The target was the DUF7007 domain-containing protein from Giesbergeria.

Target sequence: MLISTPWGISQKIYQLGLGILEIQTLVHGGIGVPFSLRKKFPQAFQRLLESDWALQDGEYFWFERDQNFCIPVIAFPFIAKTRDRFLDAIDTLRDWHPDLYEALYGVKLTPANSYLLHIESVGFGDS

Starting antibody Fv, numbered sequentially along each chain: VH: EVQLVESGGGLVQPGGSLRLSCAASGFIVEVSSMTWVRQAPGKGLEWVSYIRFYKGTTYYADSVKGRFTISRDNSKNTLYLQMNSLRAEDTAVYYCARLRPLGKAIVMDVWGQGTLVTVSS VL: DIQMTQSPSSLSASVGDRVTITCQASQDLSVGPNWYQQKPGKAPKLLIYDANNLKTGVPSRFSGSGSGTDFTFTISSLQPEDIATYYCQQTRNLPWTFGQGTKVEIK

Here is the predicted structure of the unmutated complex.
Amino acid sequence: MLISTPWGISQKIYQLGLGILEIQTLVHGGIGVPFSLRKKFPQAFQRLLESDWALQDGEYFWFERDQNFCIPVIAFPFIAKTRDRFLDAIDTLRDWHPDLYEALYGVKLTPANSYLLHIESVGFGDS
Amino acid sequence: EVQLVESGGGLVQPGGSLRLSCAASGFIVEVSSMTWVRQAPGKGLEWVSYIRFYKGTTYYADSVKGRFTISRDNSKNTLYLQMNSLRAEDTAVYYCARLRPLGKAIVMDVWGQGTLVTVSS
Amino acid sequence: DIQMTQSPSSLSASVGDRVTITCQASQDLSVGPNWYQQKPGKAPKLLIYDANNLKTGVPSRFSGSGSGTDFTFTISSLQPEDIATYYCQQTRNLPWTFGQGTKVEIK
Repeated sequence: MLISTPWGISQKIYQLGLGILEIQTLVHGGIGVPFSLRKKFPQAFQRLLESDWALQDGEYFWFERDQNFCIPVIAFPFIAKTRDRFLDAIDTLRDWHPDLYEALYGVKLTPANSYLLHIESVGFGDS
Repeated sequence: EVQLVESGGGLVQPGGSLRLSCAASGFIVEVSSMTWVRQAPGKGLEWVSYIRFYKGTTYYADSVKGRFTISRDNSKNTLYLQMNSLRAEDTAVYYCARLRPLGKAIVMDVWGQGTLVTVSS
Repeated sequence: DIQMTQSPSSLSASVGDRVTITCQASQDLSVGPNWYQQKPGKAPKLLIYDANNLKTGVPSRFSGSGSGTDFTFTISSLQPEDIATYYCQQTRNLPWTFGQGTKVEIK
């Protein structure tokens, strides 16, 4: 079955469950989550679904494979396939979206454990 | 189409105030990290301020800290820069830009066309 | 703060020439600089990120290289539309800082 995505026509399609798709295209790929699952995303992610993090096309939210994949993988952990893939999604969120990570997990991050917070620190100082 | 349009620049006396606006289309400001960068006439680029997505944590260059405030209005999809206690050295074209991680870098991937602020007696 | 020093401050070259601009950081950069193009009267435009990665849609005549403190930006064959000022920028630490710019002109 061929599906049109924001990155072109699918070359390979993997069904991940609940209608969630993993797509490979000629030049890219990502994860598609049906609009019907919108309410299953954590509250912290709801506004992201209206942004270019989650491209809307063909009744799906599309998340590109390199960084945005962490959103659907954290919302629907079963699609990770492996523990390493799930942990990679967690690390990606912590490093690049520390506020979302803190909101989801009820913890406080520091420059020592989030790449973005480290960049924001003055020089090589600690915070 | 992703666009940023600045407005609110003009002539102001030293010690005066201005509020710059940066209207966004094609993306949502509330779920984006945003920055202001300025360029004095005939000079290079200077980072001014940054607001991080979600909690809205703000950062300022030392030259403007305490005088400038970055903020946003989600209902208008607009970023603001409130500039108080303006000085002659604040004279510049002010650009807003969207920040995005790309690889291991943070990039300013979309820029407005800028608005001129002139601080002169 | 990390200072970024560009060389040269200006240059003139003929269409088809290879153009090279250097950028030196005052500290080792663990993530390389970004390179921006600013045409007269226009906003800057991102060309290269993290030293050597070409942004999607940017012509392949633009490239970057380097590591540590020394970085190079190259236009392999200068075109008339490449008249601009070019800036390097570090994003390793706040405050994010730019080089002073390199103005490129056609002879």

All structures and binding changes described here were computed, and none was confirmed by measurement.

## Variant 1

Heavy-chain R52V, Y54R, R100F and P101Q, applied to the starting design, were predicted to yield a far looser binder. Heavy-chain R52 had formed salt bridges with target D99 and E120, and heavy-chain R100 with target D52. The variant could not be placed reliably, so the cause is uncertain, but removing these partners of acidic residues probably hurt.

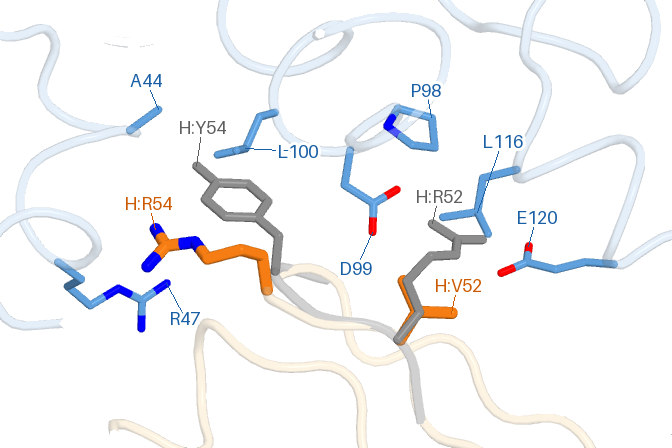
Heavy-chain Y54R and R52V are laid onto the starting pose, with old side chains gray, new ones orange and target residues, including D99, L100 and E120, blue. The close-ups each come from a single predicted structure, whose polar contacts are dashed; some don't hold up in repeat predictions, and the text doesn't count them.

## Variant 2

The variant with heavy-chain P101F and light-chain N93Q was predicted to bind more tightly than the starting design and became the current lead. The phenylalanine kept the proline's contacts with target Q67 and W96 and also reached H97 and L116. The light-chain contact moved from target G123 to V122, and heavy-chain V31 gained a backbone hydrogen bond to target W53. A larger ring plausibly suited the aromatic patch around target W96, though neither mutation was tested alone.

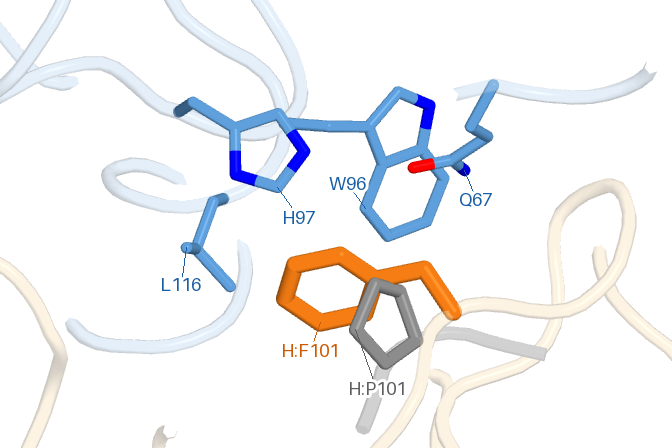
Heavy-chain P101F is shown with target Q67, W96, H97 and L116.

## Variant 3

With heavy-chain S32Y, F53S, L102K and K104R, the modelled interface was far better than the current lead's, and all four mutations were carried forward. In CDR-H1, S32 had lacked a stable contact, whereas the tyrosine hydrogen-bonded to target D52 and lay against D52 and W53. F53S gave up packing on target L48, W53 and L100, but heavy-chain Y54 picked up L48. The two CDR-H3 replacements only grazed the target. The tyrosine seems the likeliest contributor, although its effect was not isolated.

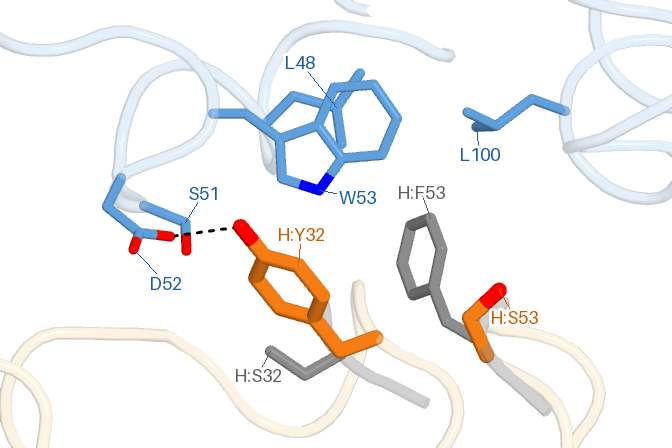
Heavy-chain F53S and S32Y appear with target L48, D52, W53 and L100.

## Variant 4

Heavy-chain R52L, F101T and I106G with light-chain Q93L were expected to give a far looser binder than the current lead. No dependable pose emerged. The mutations removed the arginine bridging target D99 and E120 and shrank both side chains that had packed against target W96, and either loss could explain the result.

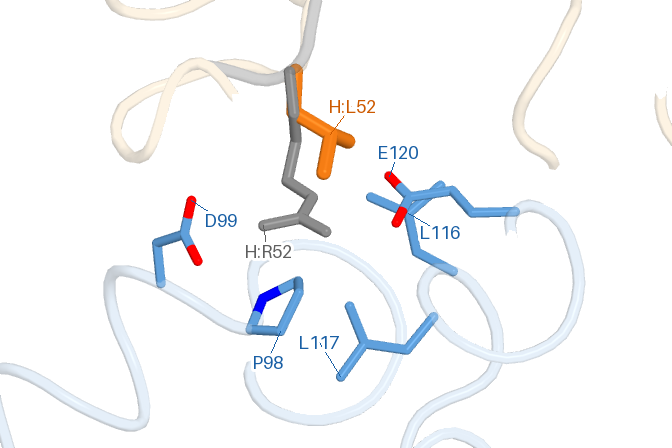
Heavy-chain R52L is overlaid on the current lead's pose near target D99, L116 and E120.

## Variant 5

The heavy-chain F27Y and K55H variant was predicted to bind far less tightly than the current lead. The lysine had made a backbone hydrogen bond to target D99 and a salt bridge to E102, while the histidine only rested against D99. Heavy-chain position 27 lost its faint contacts, and neighbouring I28 lost its backbone hydrogen bond to target S51. Weaker anchoring at target D99 may have mattered, but the two mutations cannot be separated.

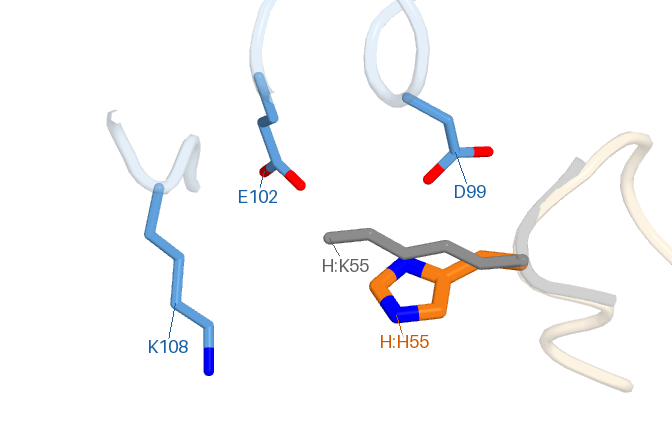
Heavy-chain K55H is shown beside target D99, E102 and K108.

## Variant 6

For heavy-chain I28D with light-chain Q93F, the computed interface was far worse than the current lead's. The isoleucine had packed against target R47, E50 and S51 and made a backbone hydrogen bond to S51. Aspartate exchanged all that for a salt bridge to target R47, perhaps a poor trade so near the acidic E50. The light-chain phenylalanine still contacted target V122, as the glutamine had.

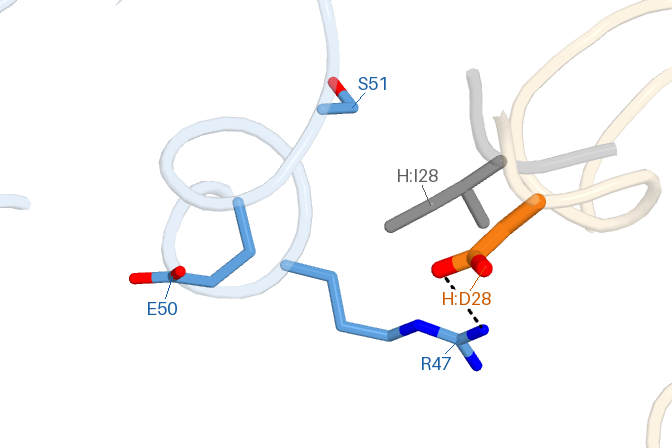
Heavy-chain I28D appears with target R47, E50 and S51.

## Variant 7

Heavy-chain Y54I and F101L with light-chain L94R and P95N were predicted to yield a far looser binder. In the current lead, light-chain L94 made a backbone-to-backbone hydrogen bond with target I119, and both it and P95 lay against target F124. Polar replacements may have suited that hydrophobic surface poorly, but two heavy-chain rings were also removed, and there was no trustworthy pose to inspect.

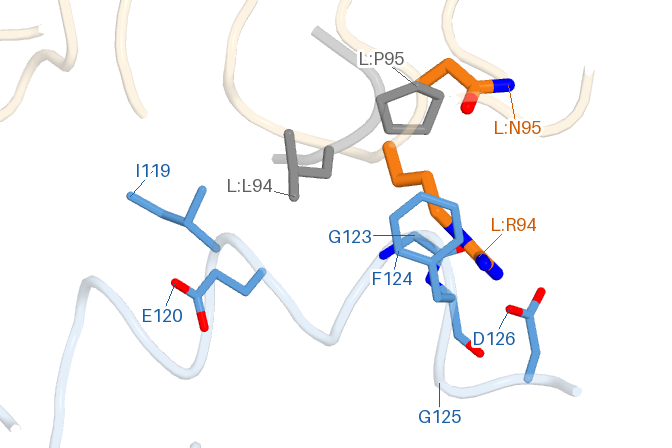
Light-chain L94R and P95N are laid onto the current lead's pose beside target I119, E120 and F124.

## Variant 8

The variant carrying heavy-chain Y50P, S53T and F101L with light-chain S30N was expected to bind far less tightly than the current lead. Its placement was uncertain. Heavy-chain Y50 had hydrogen-bonded to target E120, and proline would remove that bond and might distort the backbone. Leucine may also have covered target W96, H97 and L116 less well than phenylalanine.

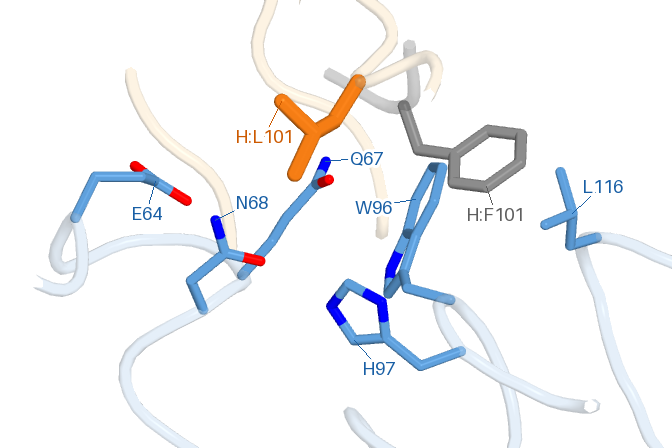
Heavy-chain F101L is shown with target W96, H97 and L116.

## Variant 9

The modelled interface for heavy-chain R104Y with light-chain S30N was worse than the current lead's. The tyrosine packed against target W96 and Y115, which the arginine had only brushed, while light-chain position 30 stayed in marginal contact with target Y115. These contacts do not explain the decline.

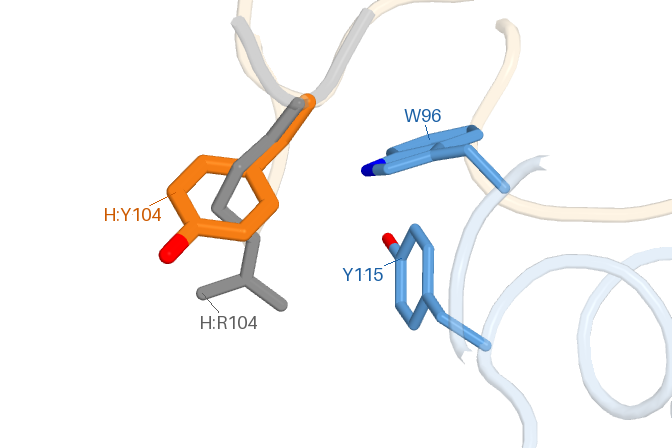
Heavy-chain R104Y appears next to target W96 and Y115.

## Variant 10

Heavy-chain S53H and Y54F gave predicted binding about equal to the current lead's and were not kept. Where the serine had hardly touched the target, histidine hydrogen-bonded to target H97 and the backbone of W96. Phenylalanine retained target L48 and L100 but lost D99. The heavy-chain I28 bond to target S51 also disappeared, as did a salt bridge from heavy-chain R100 to target E64, so gains and losses may have cancelled.

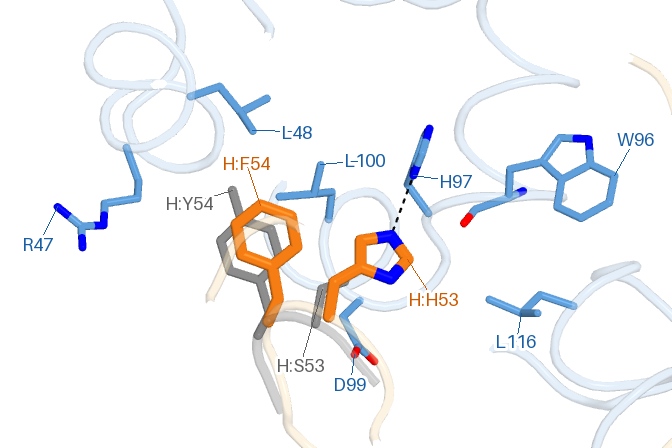
Heavy-chain Y54F and S53H are shown with target L48, W96, H97, D99 and L100.

## Variant 11

The variant with heavy-chain Y54K and I106K plus light-chain S30P and L94F was predicted to bind far less tightly than the current lead. Heavy-chain Y54 had covered target L48 and L100, and heavy-chain I106 had covered target W96 and I119. Burying lysines against such nonpolar surfaces was probably costly, though no reliable pose was available to check this.

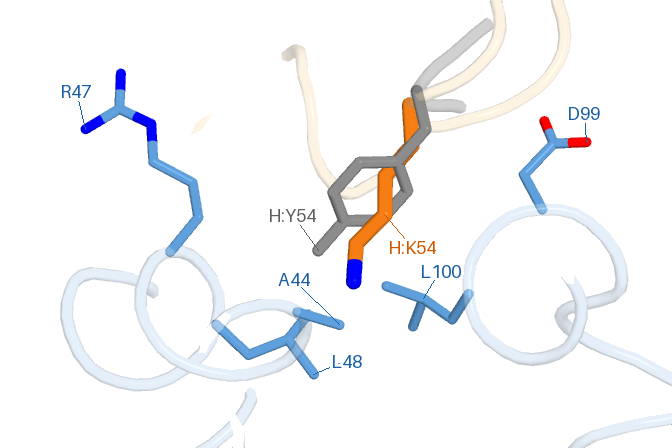
Heavy-chain Y54K is overlaid on the current lead's pose near target L48, D99 and L100.

## Variant 12

With heavy-chain Y54F and K55S plus light-chain R92Q and W96F, the computed interface roughly matched that of the current lead, which stayed in place. Heavy-chain F54 kept the tyrosine's packing. The serine lost the salt bridge to target E102 but preserved the backbone hydrogen bond to D99 and added a side-chain one, suggesting that holding D99 mattered more than carrying a charge. Light-chain F96 sat more closely against target I119, which light-chain position 92 still only skimmed.

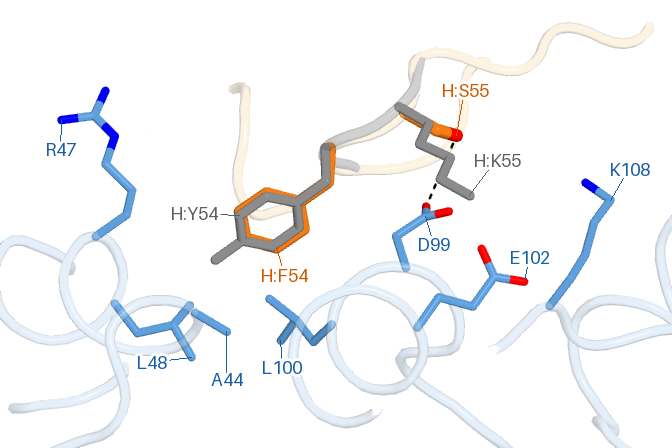
Heavy-chain Y54F and K55S appear with target L48, D99, L100 and E102.

## Variant 13

Heavy-chain Y54E and light-chain T91S, applied to the current lead, were predicted to yield a far looser binder. The glutamate still touched target D99 and L100 but lost L48, while light-chain position 91 remained peripheral. Several heavy-chain contacts elsewhere also dropped out. The likely problem was replacing a ring on a hydrophobic patch with a negative charge beside target D99.

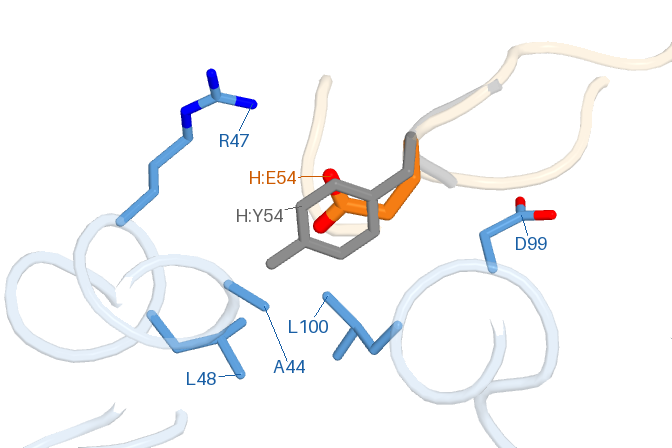
Heavy-chain Y54E is shown with target L48, D99 and L100.

## Variant 14

The variant combining heavy-chain I28V, Y32H and R98W with light-chain L94F was expected to bind far less tightly than the current lead. Valine no longer reached target R47 or E50, histidine held target D52 but lost W53, and tryptophan could not replace the arginine's salt bridge to D52. The light-chain phenylalanine kept its packing but lost the backbone hydrogen bond to target I119. Every mutation gave something up, so none can be singled out.

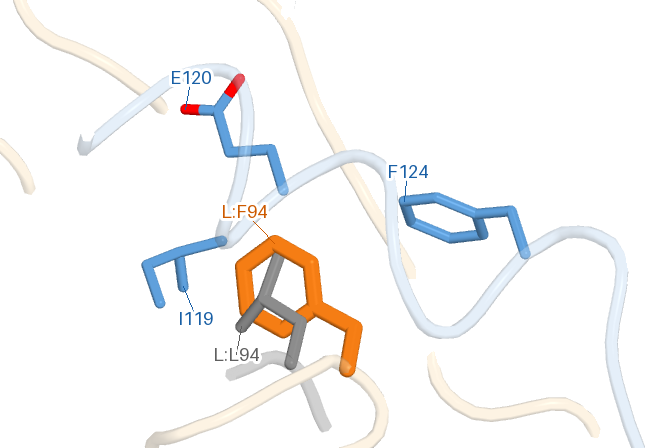
Light-chain L94F appears beside target I119, E120 and F124.

## Variant 15

For heavy-chain G26R and Y32K, the modelled interface was far worse than the current lead's. Lysine still touched target W53 and formed a salt bridge to D52 in place of the tyrosine's hydrogen bond and packing. The arginine found no stable partner. A flexible charge may have been a poor substitute for the ring, or losing glycine may have strained CDR-H1.

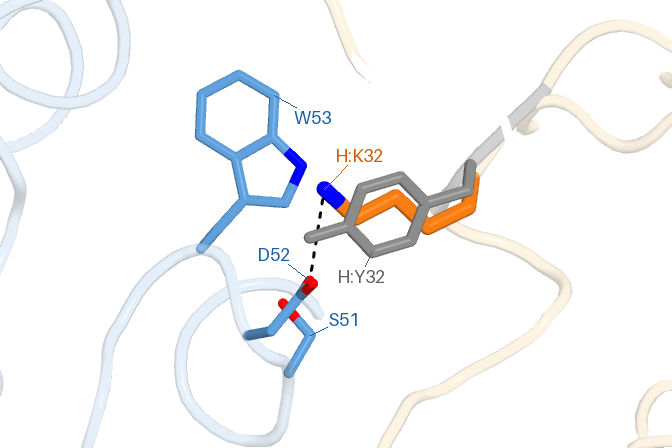
Heavy-chain Y32K is shown with target S51, D52 and W53.

## Variant 16

Heavy-chain Y50R, Y59R and R104Y with light-chain S30N were predicted to give a far looser binder than the current lead. Both original tyrosines had hydrogen-bonded to target E120, and the variant had no convincing pose. The other two mutations had cost less in variant 9, which implicates the arginine pair. Despite complementing target E120, they may have crowded positive charge around heavy-chain R52.

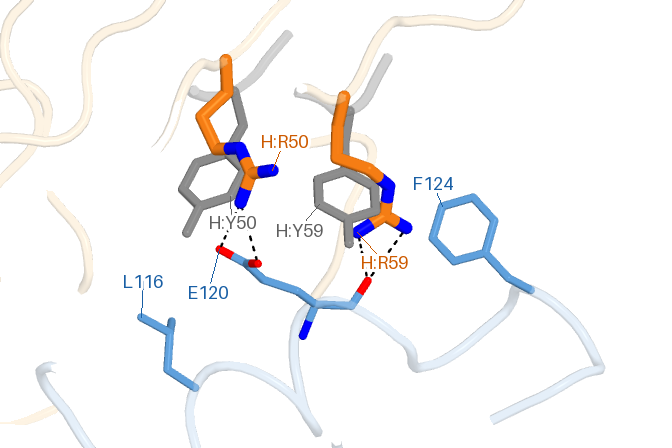
Heavy-chain Y59R and Y50R appear with target L116, E120 and F124.

## Variant 17

The variant with heavy-chain V31Y, Y32W and R98Y plus light-chain Q93D was predicted to bind far less tightly than the current lead. Tryptophan preserved the tyrosine's contacts and added target Q67, and aspartate stayed on target V122. However, heavy-chain position 31 lost its backbone hydrogen bond to target W53, position 98 lost its salt bridge to target D52, and heavy-chain I28 lost much of its packing. The bulkier residues may have displaced CDR-H1.

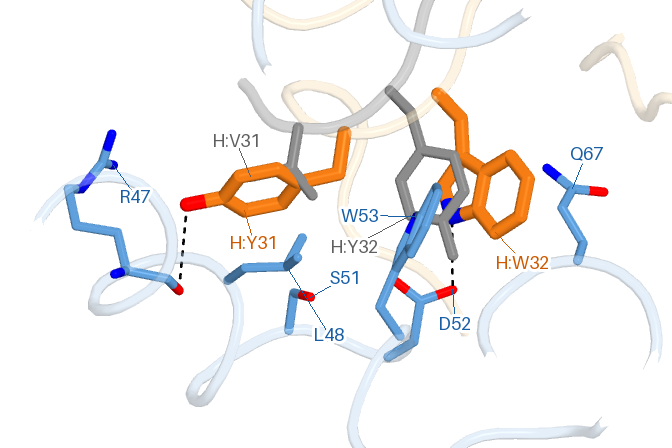
Heavy-chain V31Y and Y32W are shown with target L48, S51, D52, W53 and Q67.

## Final design and lessons

The best design was variant 3, predicted to bind far more tightly than the start. It carried heavy-chain S32Y, F53S, P101F, L102K and K104R with light-chain N93Q.

Final sequence: VH: EVQLVESGGGLVQPGGSLRLSCAASGFIVEVYSMTWVRQAPGKGLEWVSYIRSYKGTTYYADSVKGRFTISRDNSKNTLYLQMNSLRAEDTAVYYCARLRFKGRAIVMDVWGQGTLVTVSS VL: DIQMTQSPSSLSASVGDRVTITCQASQDLSVGPNWYQQKPGKAPKLLIYDANNLKTGVPSRFSGSGSGTDFTFTISSLQPEDIATYYCQQTRQLPWTFGQGTKVEIK

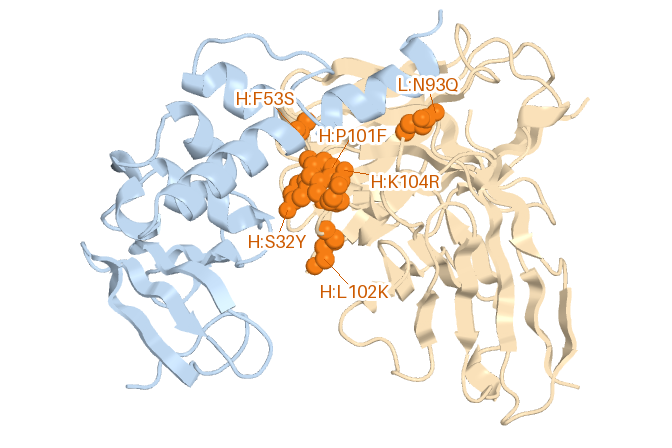
The whole final complex is shown with the target pale blue, the binder pale orange and the side chains that differ from the start as orange spheres.

Because mutations came in groups, the preferences at single positions are inferences. On the heavy chain, the predictions favored tyrosine at 32 against target D52 and W53, phenylalanine at 101 against target W96, H97 and L116, and either ring at 54 against target L48 and L100. Hydrophobic heavy-chain I28, V31 and I106 completed that packing, with light-chain L94 and P95 on target F124.

They also favored keeping partners for the target's acidic residues: heavy-chain R52 for D99 and E120, heavy-chain Y50 and Y59 for E120, heavy-chain R98 for D52, and a lysine or serine at heavy-chain 55 that preserves the backbone hydrogen bond to D99. They argued against removing those arginines, crowding CDR-H1, or replacing packed aromatic and hydrophobic side chains with charged ones, even where a new salt bridge formed.